Fitting a minibinder to a bacterial ferredoxin-type protein

A surface that mixes arginines, aspartates and exposed hydrophobic groups poses an awkward chemical problem: a binder must cover it while compensating any charged groups it takes out of water. Here that surface belongs to a bacterial 2Fe-2S ferredoxin-type domain-containing protein, and the binder has 93 residues. Structures and outcomes alike are computed, so each verdict comes from a model and not an assay.

Target: MRVEPLGIEVDAPRGETVMGAFESAGYFWPVGCARNGECTNCAMDVISGIGRLSGMGRYERQNLLRQRGPRSVEDPRLRLACQARVEGDAVVYKLGVRPL

Starting binder: SDFERLKRQAIRLLLGGEVEEALRLFIREFLKIVLKFKRRIRGLSKKEKREELKKFQRQKSRMVVDIRDDSGERRAAAEMEYRAQLLIERHLQ

The two are predicted to dock like this:
């Protein structure tokens, strides 16, 4: 699992959230809420490996719809890092990810 | 509204290829919006401020989605969102 633009690469165990995998590896992931997906500030772009992340569940979809509107849920590259779970290797884009 | 005006200005510049100018305009004008909002909520209760901040965050997020989709500049829109969130945290938190 890699995050751009910093090129940070971590081992991401299957079933962990993207944000959780980076945090366990010692990196800060920008959030503005209690990591429950309500504020959508953990949002990231998926550069590659969309099919190697868990499908968007109803909770993630509802929060994206509420906070960002219907256009946001129509974009398969826009995912909440606190909700999307790792199923294989992927590359994502998130500004503000940094070492702790 | 201030959000609609900023959105249209940012999109116009991005469509014209002026990415750096769009970023500078966005940061400058969004700061004005944040400070105006800060003054507007000054007299509210703690609960009312939290509710107003939720609405403000939603307006920001929706504006950024529109900038991304209507300009086609995903990376510029991501930078704008990142900078907007830093301004919110610096001035409203």
């Amino acid at each position: 699992m890699r995050v751009e633009p910093l090129g940070i690469e971590v081992d991401a165990p299957r079933g962990e959230t993207v944000m959780g995998a980076f945090e366990s590896a010692g990196y800060f992931w920008p959030v503005g809420c209690a990591r429950n997906g309500e504020c959508t500030n953990c949002a990231m772009d998926v550069i590659s490996g969309i099919g190697r992340l868990s499908g968007m569940g109803r909770y993630e979809r509802q929060n994206l719809l509420r906070q960002r509107g219907p256009r946001s849920v129509e974009d398969p590259r826009l995912r909440l890092a606190c909700q999307a779970r790792v199923e294989g290797d992927a590359v994502v884009y998130k500004l503000g990810v940094r070492p702790l | 509204s201030d959000f609609e005006r900023l959105k249209r200005q940012a999109i116009r510049l991005l469509l014209g290829g002026e990415v750096e100018e769009a970023l500078r305009l966005f940061i400058r004008e969004f700061l004005k919006i944040v400070l105006k909002f800060k003054r507007r909520i000054r007299g509210l209760s703690k609960k009312e401020k939290r509710e107003e901040l939720k609405k403000f965050q939603r307006q920001k997020s929706r504006m950024v989605v529109d900038i991304r989709d209507d300009s086609g500049e995903r990376r510029a829109a991501a930078e704008m969102e990142y900078r907007a969130q830093l301004l919110i945290e610096r001035h409203l938190q």

At the start, binder helix 3 lies against target Q67, R68 and R71, while helix 4 reaches target D45, R68, D75 and L95. Each mutant is made from, and compared with, the best design so far.

1. Problem: For binding to the target, is A78->I an upgrade or a downgrade? Solution: A predicted upgrade, and it is carried forward. The alanine on helix 4 only grazes target Y93 and L95, whereas isoleucine rests against both. The longer side chain probably fills space that a methyl group leaves empty.

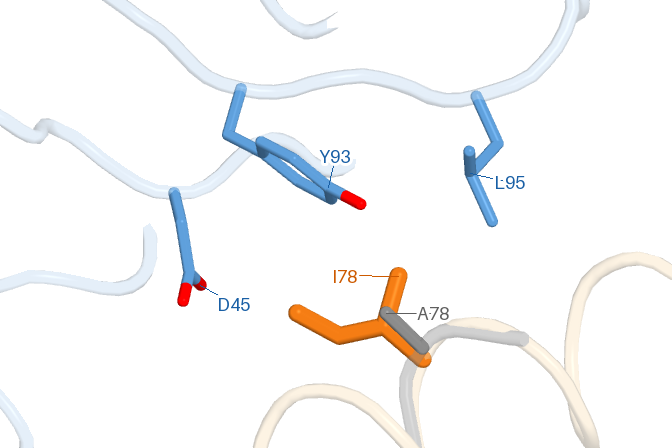
A78->I beside target D45, Y93 and L95, with the old side chain gray, the new one orange and target residues blue. Each close-up shows one of several predicted models, with close polar atoms joined by dashes; the discussion ignores those that don't recur across predictions.

2. Problem: If E81->R is made, does binding suffer? Solution: Yes, predicted binding suffers badly, and the mutant is dropped. The glutamate on helix 4 forms a salt bridge with target R68; with arginine, the model cannot place the binder reliably. Reversing the charge plausibly turns attraction into repulsion.

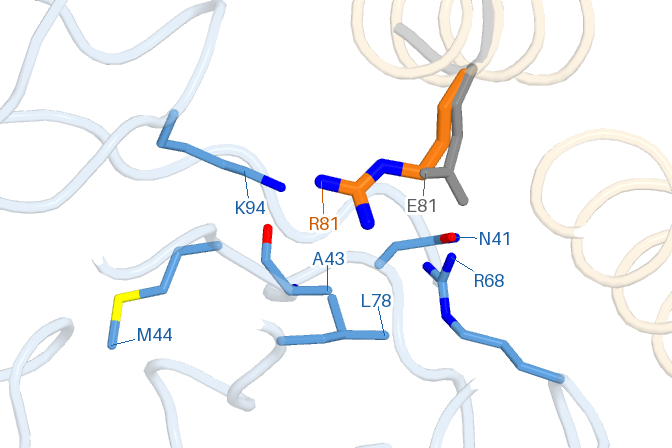
E81->R laid onto the earlier design's pose, near target N41, R68 and K94.

3. Problem: Should R74->L be considered a downgrade from the best design so far? Solution: Yes, a large predicted downgrade. This helix 4 arginine pairs with target D45 and D75 while lying against the like-charged target R77. Leucine yields no dependable complex, probably because a hydrocarbon cannot replace those salt bridges.

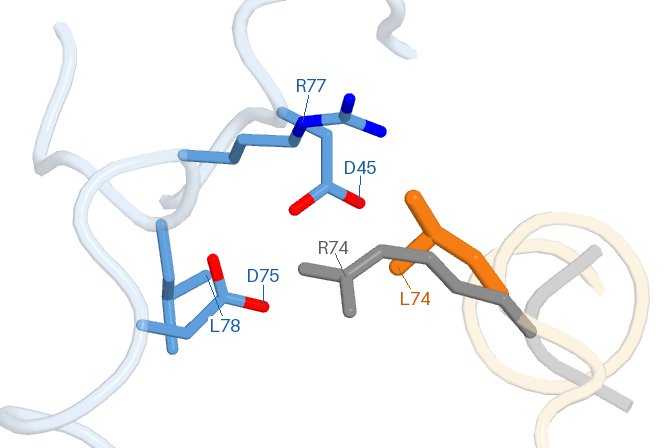
R74->L with target D45, D75, R77 and L78.

4. Problem: How does E81->V change binding to the target? Solution: It sharply erodes predicted binding, so E81 stays. Valine cannot pair with target R68, and no trustworthy pose emerges. Since a neutral residue also fares badly, losing the salt bridge may be damaging enough without any added repulsion.

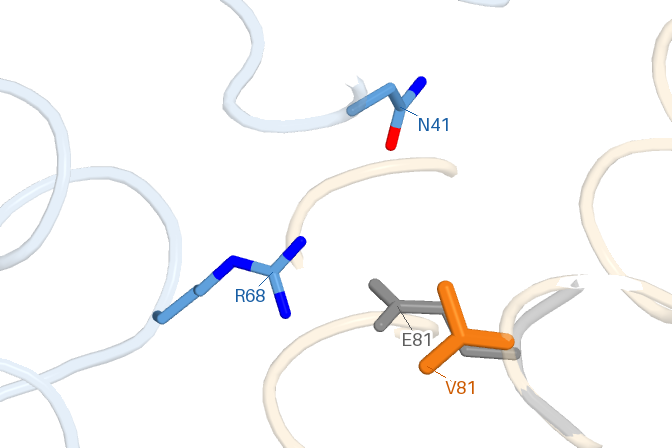
E81->V laid onto the earlier design's pose, with target N41 and R68.

5. Problem: Is R58->Q worth synthesizing for tighter binding? Solution: Probably not; predicted binding looks unchanged, and R58 stays. Both side chains lean from helix 3 onto target Q67, which suggests that this contact does not need a positive charge.

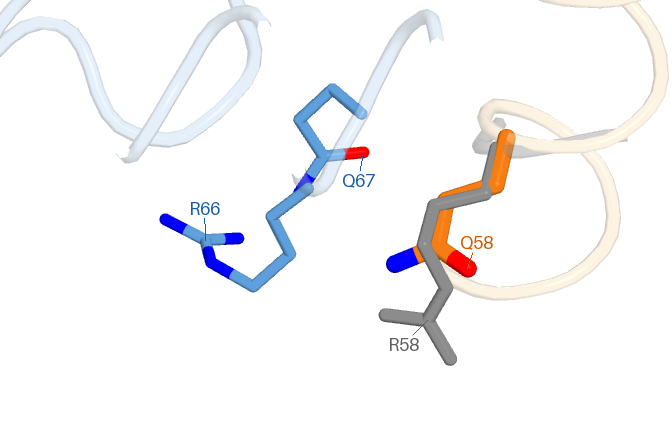
R58->Q with target R66 and Q67.

6. Problem: Is R75->M an upgrade or a downgrade? Solution: A large computed downgrade. The helix 4 arginine lies against target Y93, and methionine leaves the binder's placement uncertain. Arginine's flat, charged tip may suit the aromatic ring and its polar surroundings, though this packing alone does not explain so large a loss.

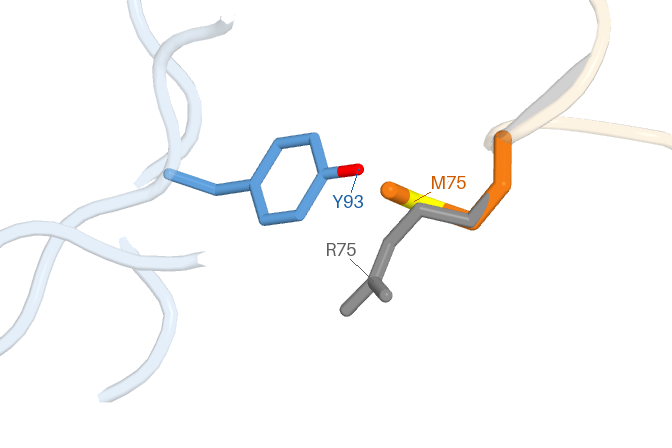
R75->M laid onto the earlier design's pose, with target Y93.

7. Problem: Would binding suffer with E89->Q? Solution: No, it is predicted to hold steady, and the substitution is not kept. On helix 4, glutamate brushes target G32 and glutamine brushes target V31. Elsewhere, binder R74 and I78 settle against target D45, and binder R75 nears the like-charged target R77. Position 89 seems too peripheral for its charge to matter much.

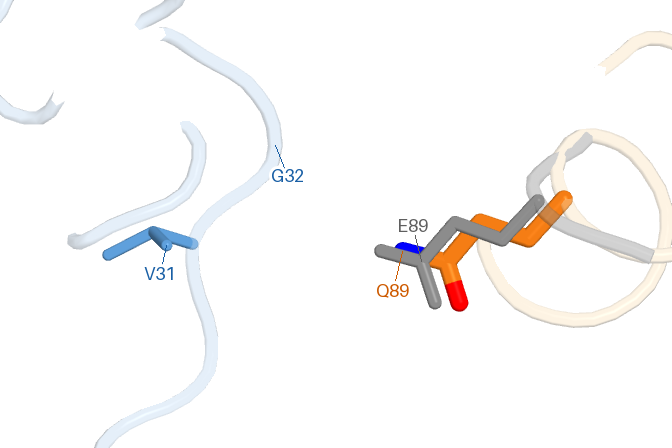
E89->Q with target V31 and G32.

8. Problem: Does Q85->Y count as a downgrade? Solution: No, it is essentially a lateral move in the model, so Q85 stays. The helix 4 glutamine touches and hydrogen-bonds to target N41. Tyrosine instead rests on target P30, while binder S61 loses contact with target R68. The new packing may roughly offset what is lost.

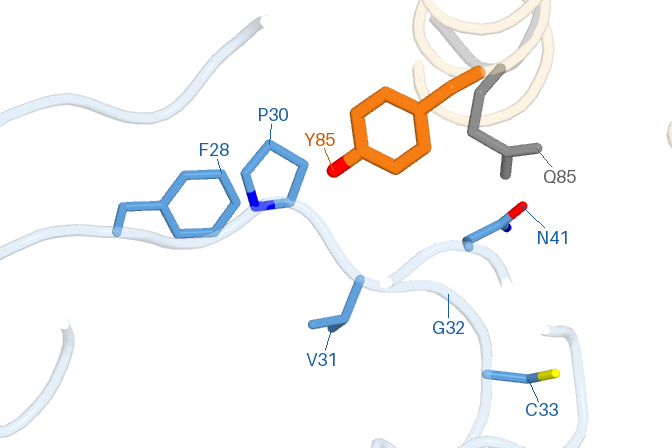
Q85->Y with target residues including P30, V31 and N41.

9. Problem: What does R74->H do to binding? Solution: It greatly weakens predicted binding. Histidine hydrogen-bonds to target R77, and binder I78 gains contact with target D45, but the salt bridges to target D45 and D75 disappear. Shorter and mostly neutral, histidine is probably a poor partner for these acids.

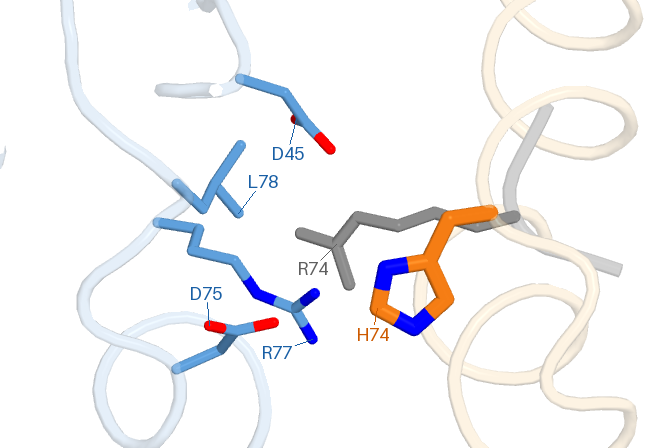
R74->H with target D45, D75, R77 and L78.

10. Problem: Is R74->Y worth making if the goal is tighter binding? Solution: No, it is expected to bind far worse, and R74 stays. The model finds no convincing arrangement. Tyrosine offers size and a hydroxyl group, but target D45 and D75 apparently need arginine's combination of reach and positive charge.

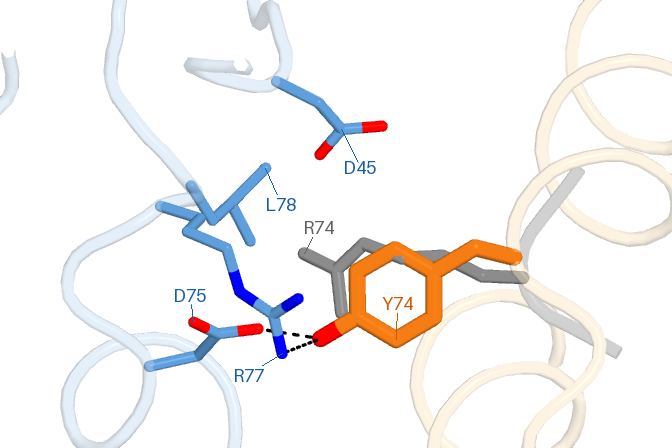
R74->Y with target D45, D75, R77 and L78.

11. Problem: Is V65->R a step up or a step down? Solution: A long step down in predicted binding, so it is discarded. Valine on helix 3 sits against target R68 and R71. Arginine hydrogen-bonds to target S72 and the backbone of target R71, and pairs with target D75; binder R68 also gains a salt bridge to target D45. These attractive contacts do not explain the loss. A bulky cation may be costly among the target's arginines.

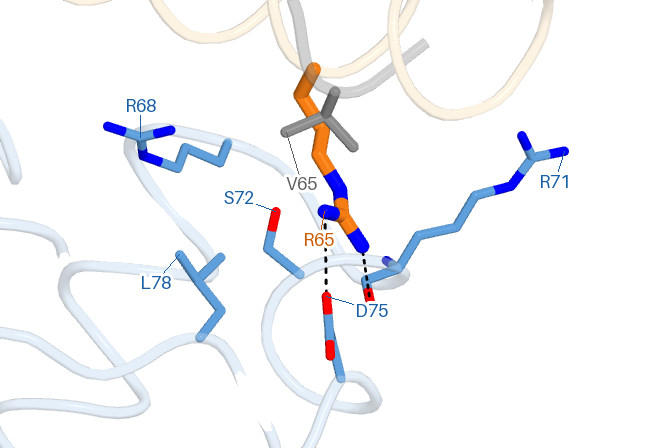
V65->R with target R68, R71, S72, D75 and L78.

12. Problem: If D70->A is made, does binding suffer? Solution: Yes, severely in the prediction, so D70 stays. The helix 3 aspartate forms a salt bridge with target R71, and alanine gives no reliable pose. Binder D66 and D69 pair with the same arginine, yet apparently cannot cover for the missing carboxylate.

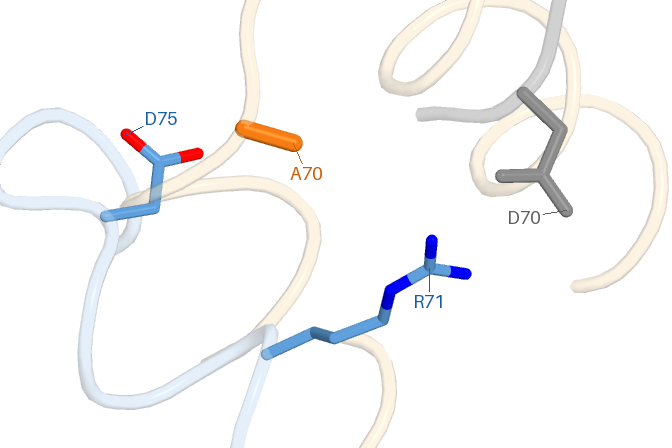
D70->A laid onto the earlier design's pose, with target R71 and D75.

13. Problem: Should S61->N be considered a downgrade? Solution: No, it is a predicted upgrade and joins I78 in the best design so far. Both side chains contact target R68 from helix 3. Binder R74 and I78 gain packing against target D45, while binder K60 and Q85 lose hydrogen bonds to target N41. The larger amide may seat the binder differently, but these mixed changes offer no clear explanation.

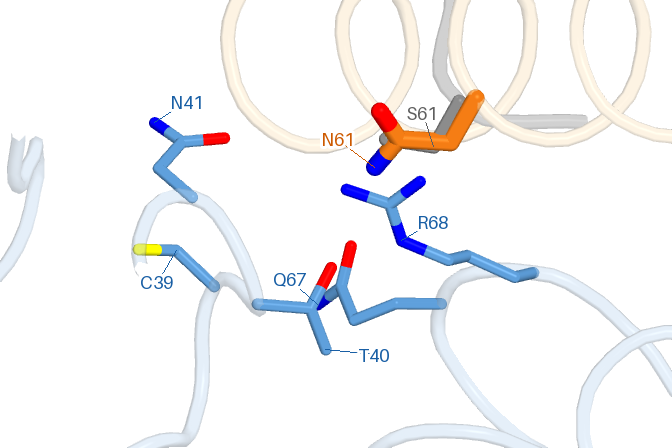
S61->N with target C39, T40, N41, Q67 and R68.

14. Problem: How does V65->S change binding? Solution: It boosts predicted binding and is carried forward. Serine trades valine's packing against target R68 and R71 for a hydrogen bond to target S72. Binder N61 now hydrogen-bonds to target Q67 and the backbone of target C39, and this design also shows binder K60 and Q85 bonded to target N41. Meanwhile, binder D69 nears the like-charged target D75, and binder R68 and R74 lose packing against target D75 and D45, respectively. A small polar residue may let helix 3 settle more comfortably.

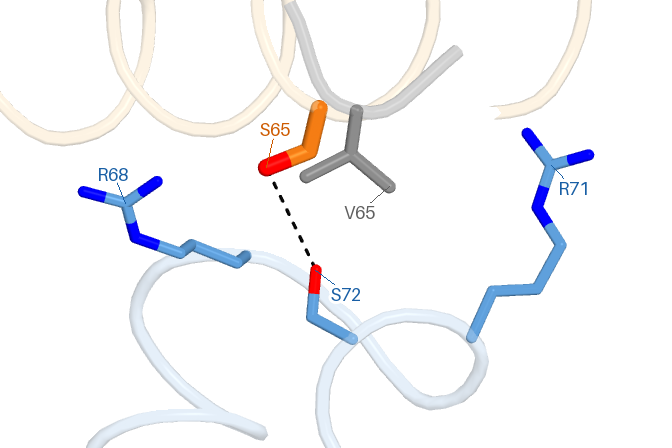
V65->S with target R68, R71 and S72.

15. Problem: Is I78->E worth synthesizing for tighter binding? Solution: Probably not; computed binding is about the same, and I78 stays. Isoleucine contacts target D45, Y93 and L95. Glutamate keeps the Y93 contact but brings its charge near D45, and binder Q85 loses its hydrogen bond to target N41. This tolerance suggests that reaching the tyrosine matters more than being hydrophobic.

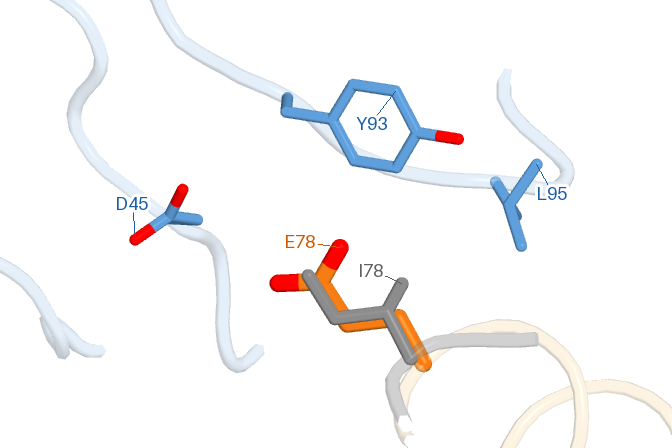
I78->E with target D45, Y93 and L95.

16. Problem: Is E81->W an upgrade or a downgrade? Solution: A large predicted downgrade, with no credible pose. Tryptophan adds bulk and removes the salt bridge to target R68. Positive, small hydrophobic and aromatic replacements all fare badly, pointing to the carboxylate as the likely requirement.

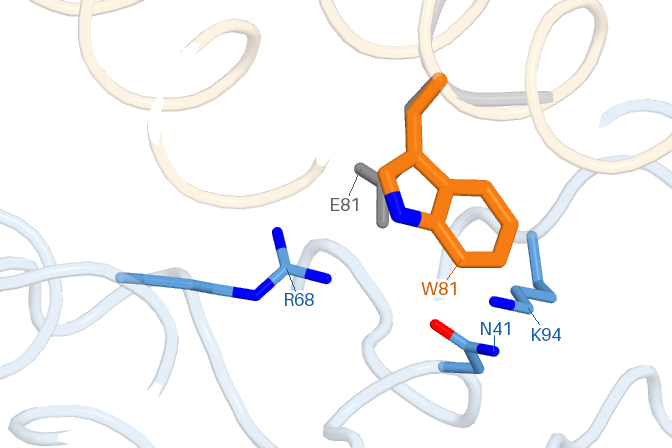
E81->W laid onto the earlier design's pose, with target N41, R68 and K94.

17. Problem: Would E79->L make binding suffer? Solution: No, modelled binding holds steady, and E79 stays. Either side chain on helix 4 rests against target L95. With leucine, binder S65 loses its hydrogen bond to target S72, and binder I78 loses contact with target D45. Glutamate's carbon stem may already supply the packing needed here.

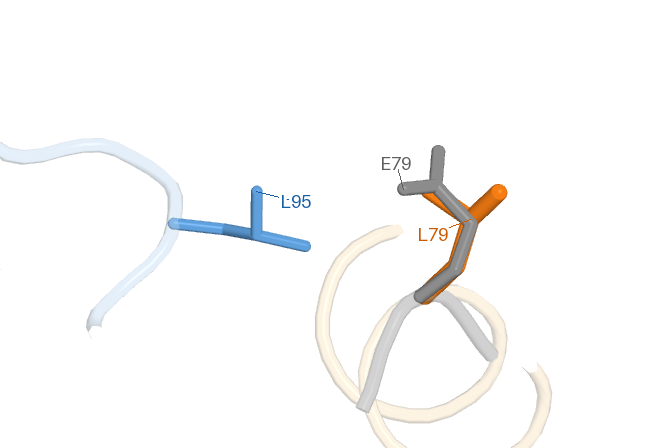
E79->L with target L95.

18. Problem: Is D69->S a downgrade from the best design so far? Solution: No, it is a predicted sideways move and is not kept. Serine on helix 3 still touches target R71 but loses the salt bridge. Binder D66, R74 and S65 also lose their polar links to target R71, D75 and S72, respectively. New contacts may compensate: binder S65 meets target R68, and binder R68 pairs with target D45.

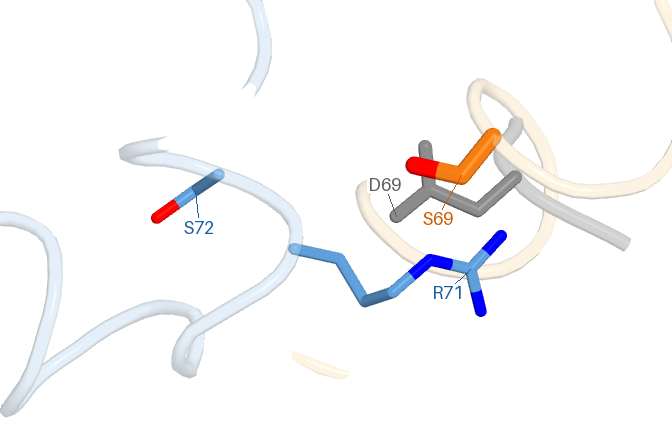
D69->S with target R71 and S72.

The best design overall carries A78->I, S61->N and V65->S, and is predicted to bind far better than the start, with a confidently modelled interface.

Final binder: SDFERLKRQAIRLLLGGEVEEALRLFIREFLKIVLKFKRRIRGLSKKEKREELKKFQRQKNRMVSDIRDDSGERRAAIEMEYRAQLLIERHLQ

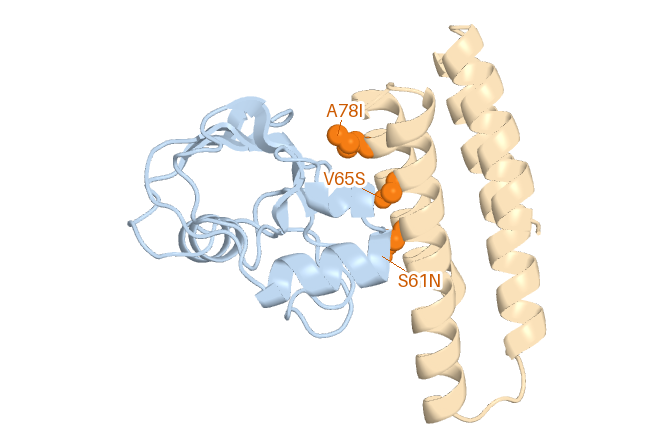
The whole final complex, with the target pale blue, the binder pale orange and side chains that differ from the start as orange spheres.

The predictions favor a binder anchored by specific charges: aspartate at 70 for target R71, glutamate at 81 for target R68, and arginine at 74 for target D45 and D75. They also favor arginine at 75, which in the final design lies against target Y93 and pairs with target D45.

Around these anchors, they favor a side chain at 78 long enough to reach target Y93, a small polar residue at 65 facing target S72, and asparagine at 61, which ends up hydrogen-bonded to target T40, Q67 and the C39 backbone. Binder positions 58, 69, 79, 85 and 89 each tolerate the substitution tried, without predicted gain. The changes to avoid are removing an anchor's charge and placing a bulky cation at 65, however appealing its new contacts look.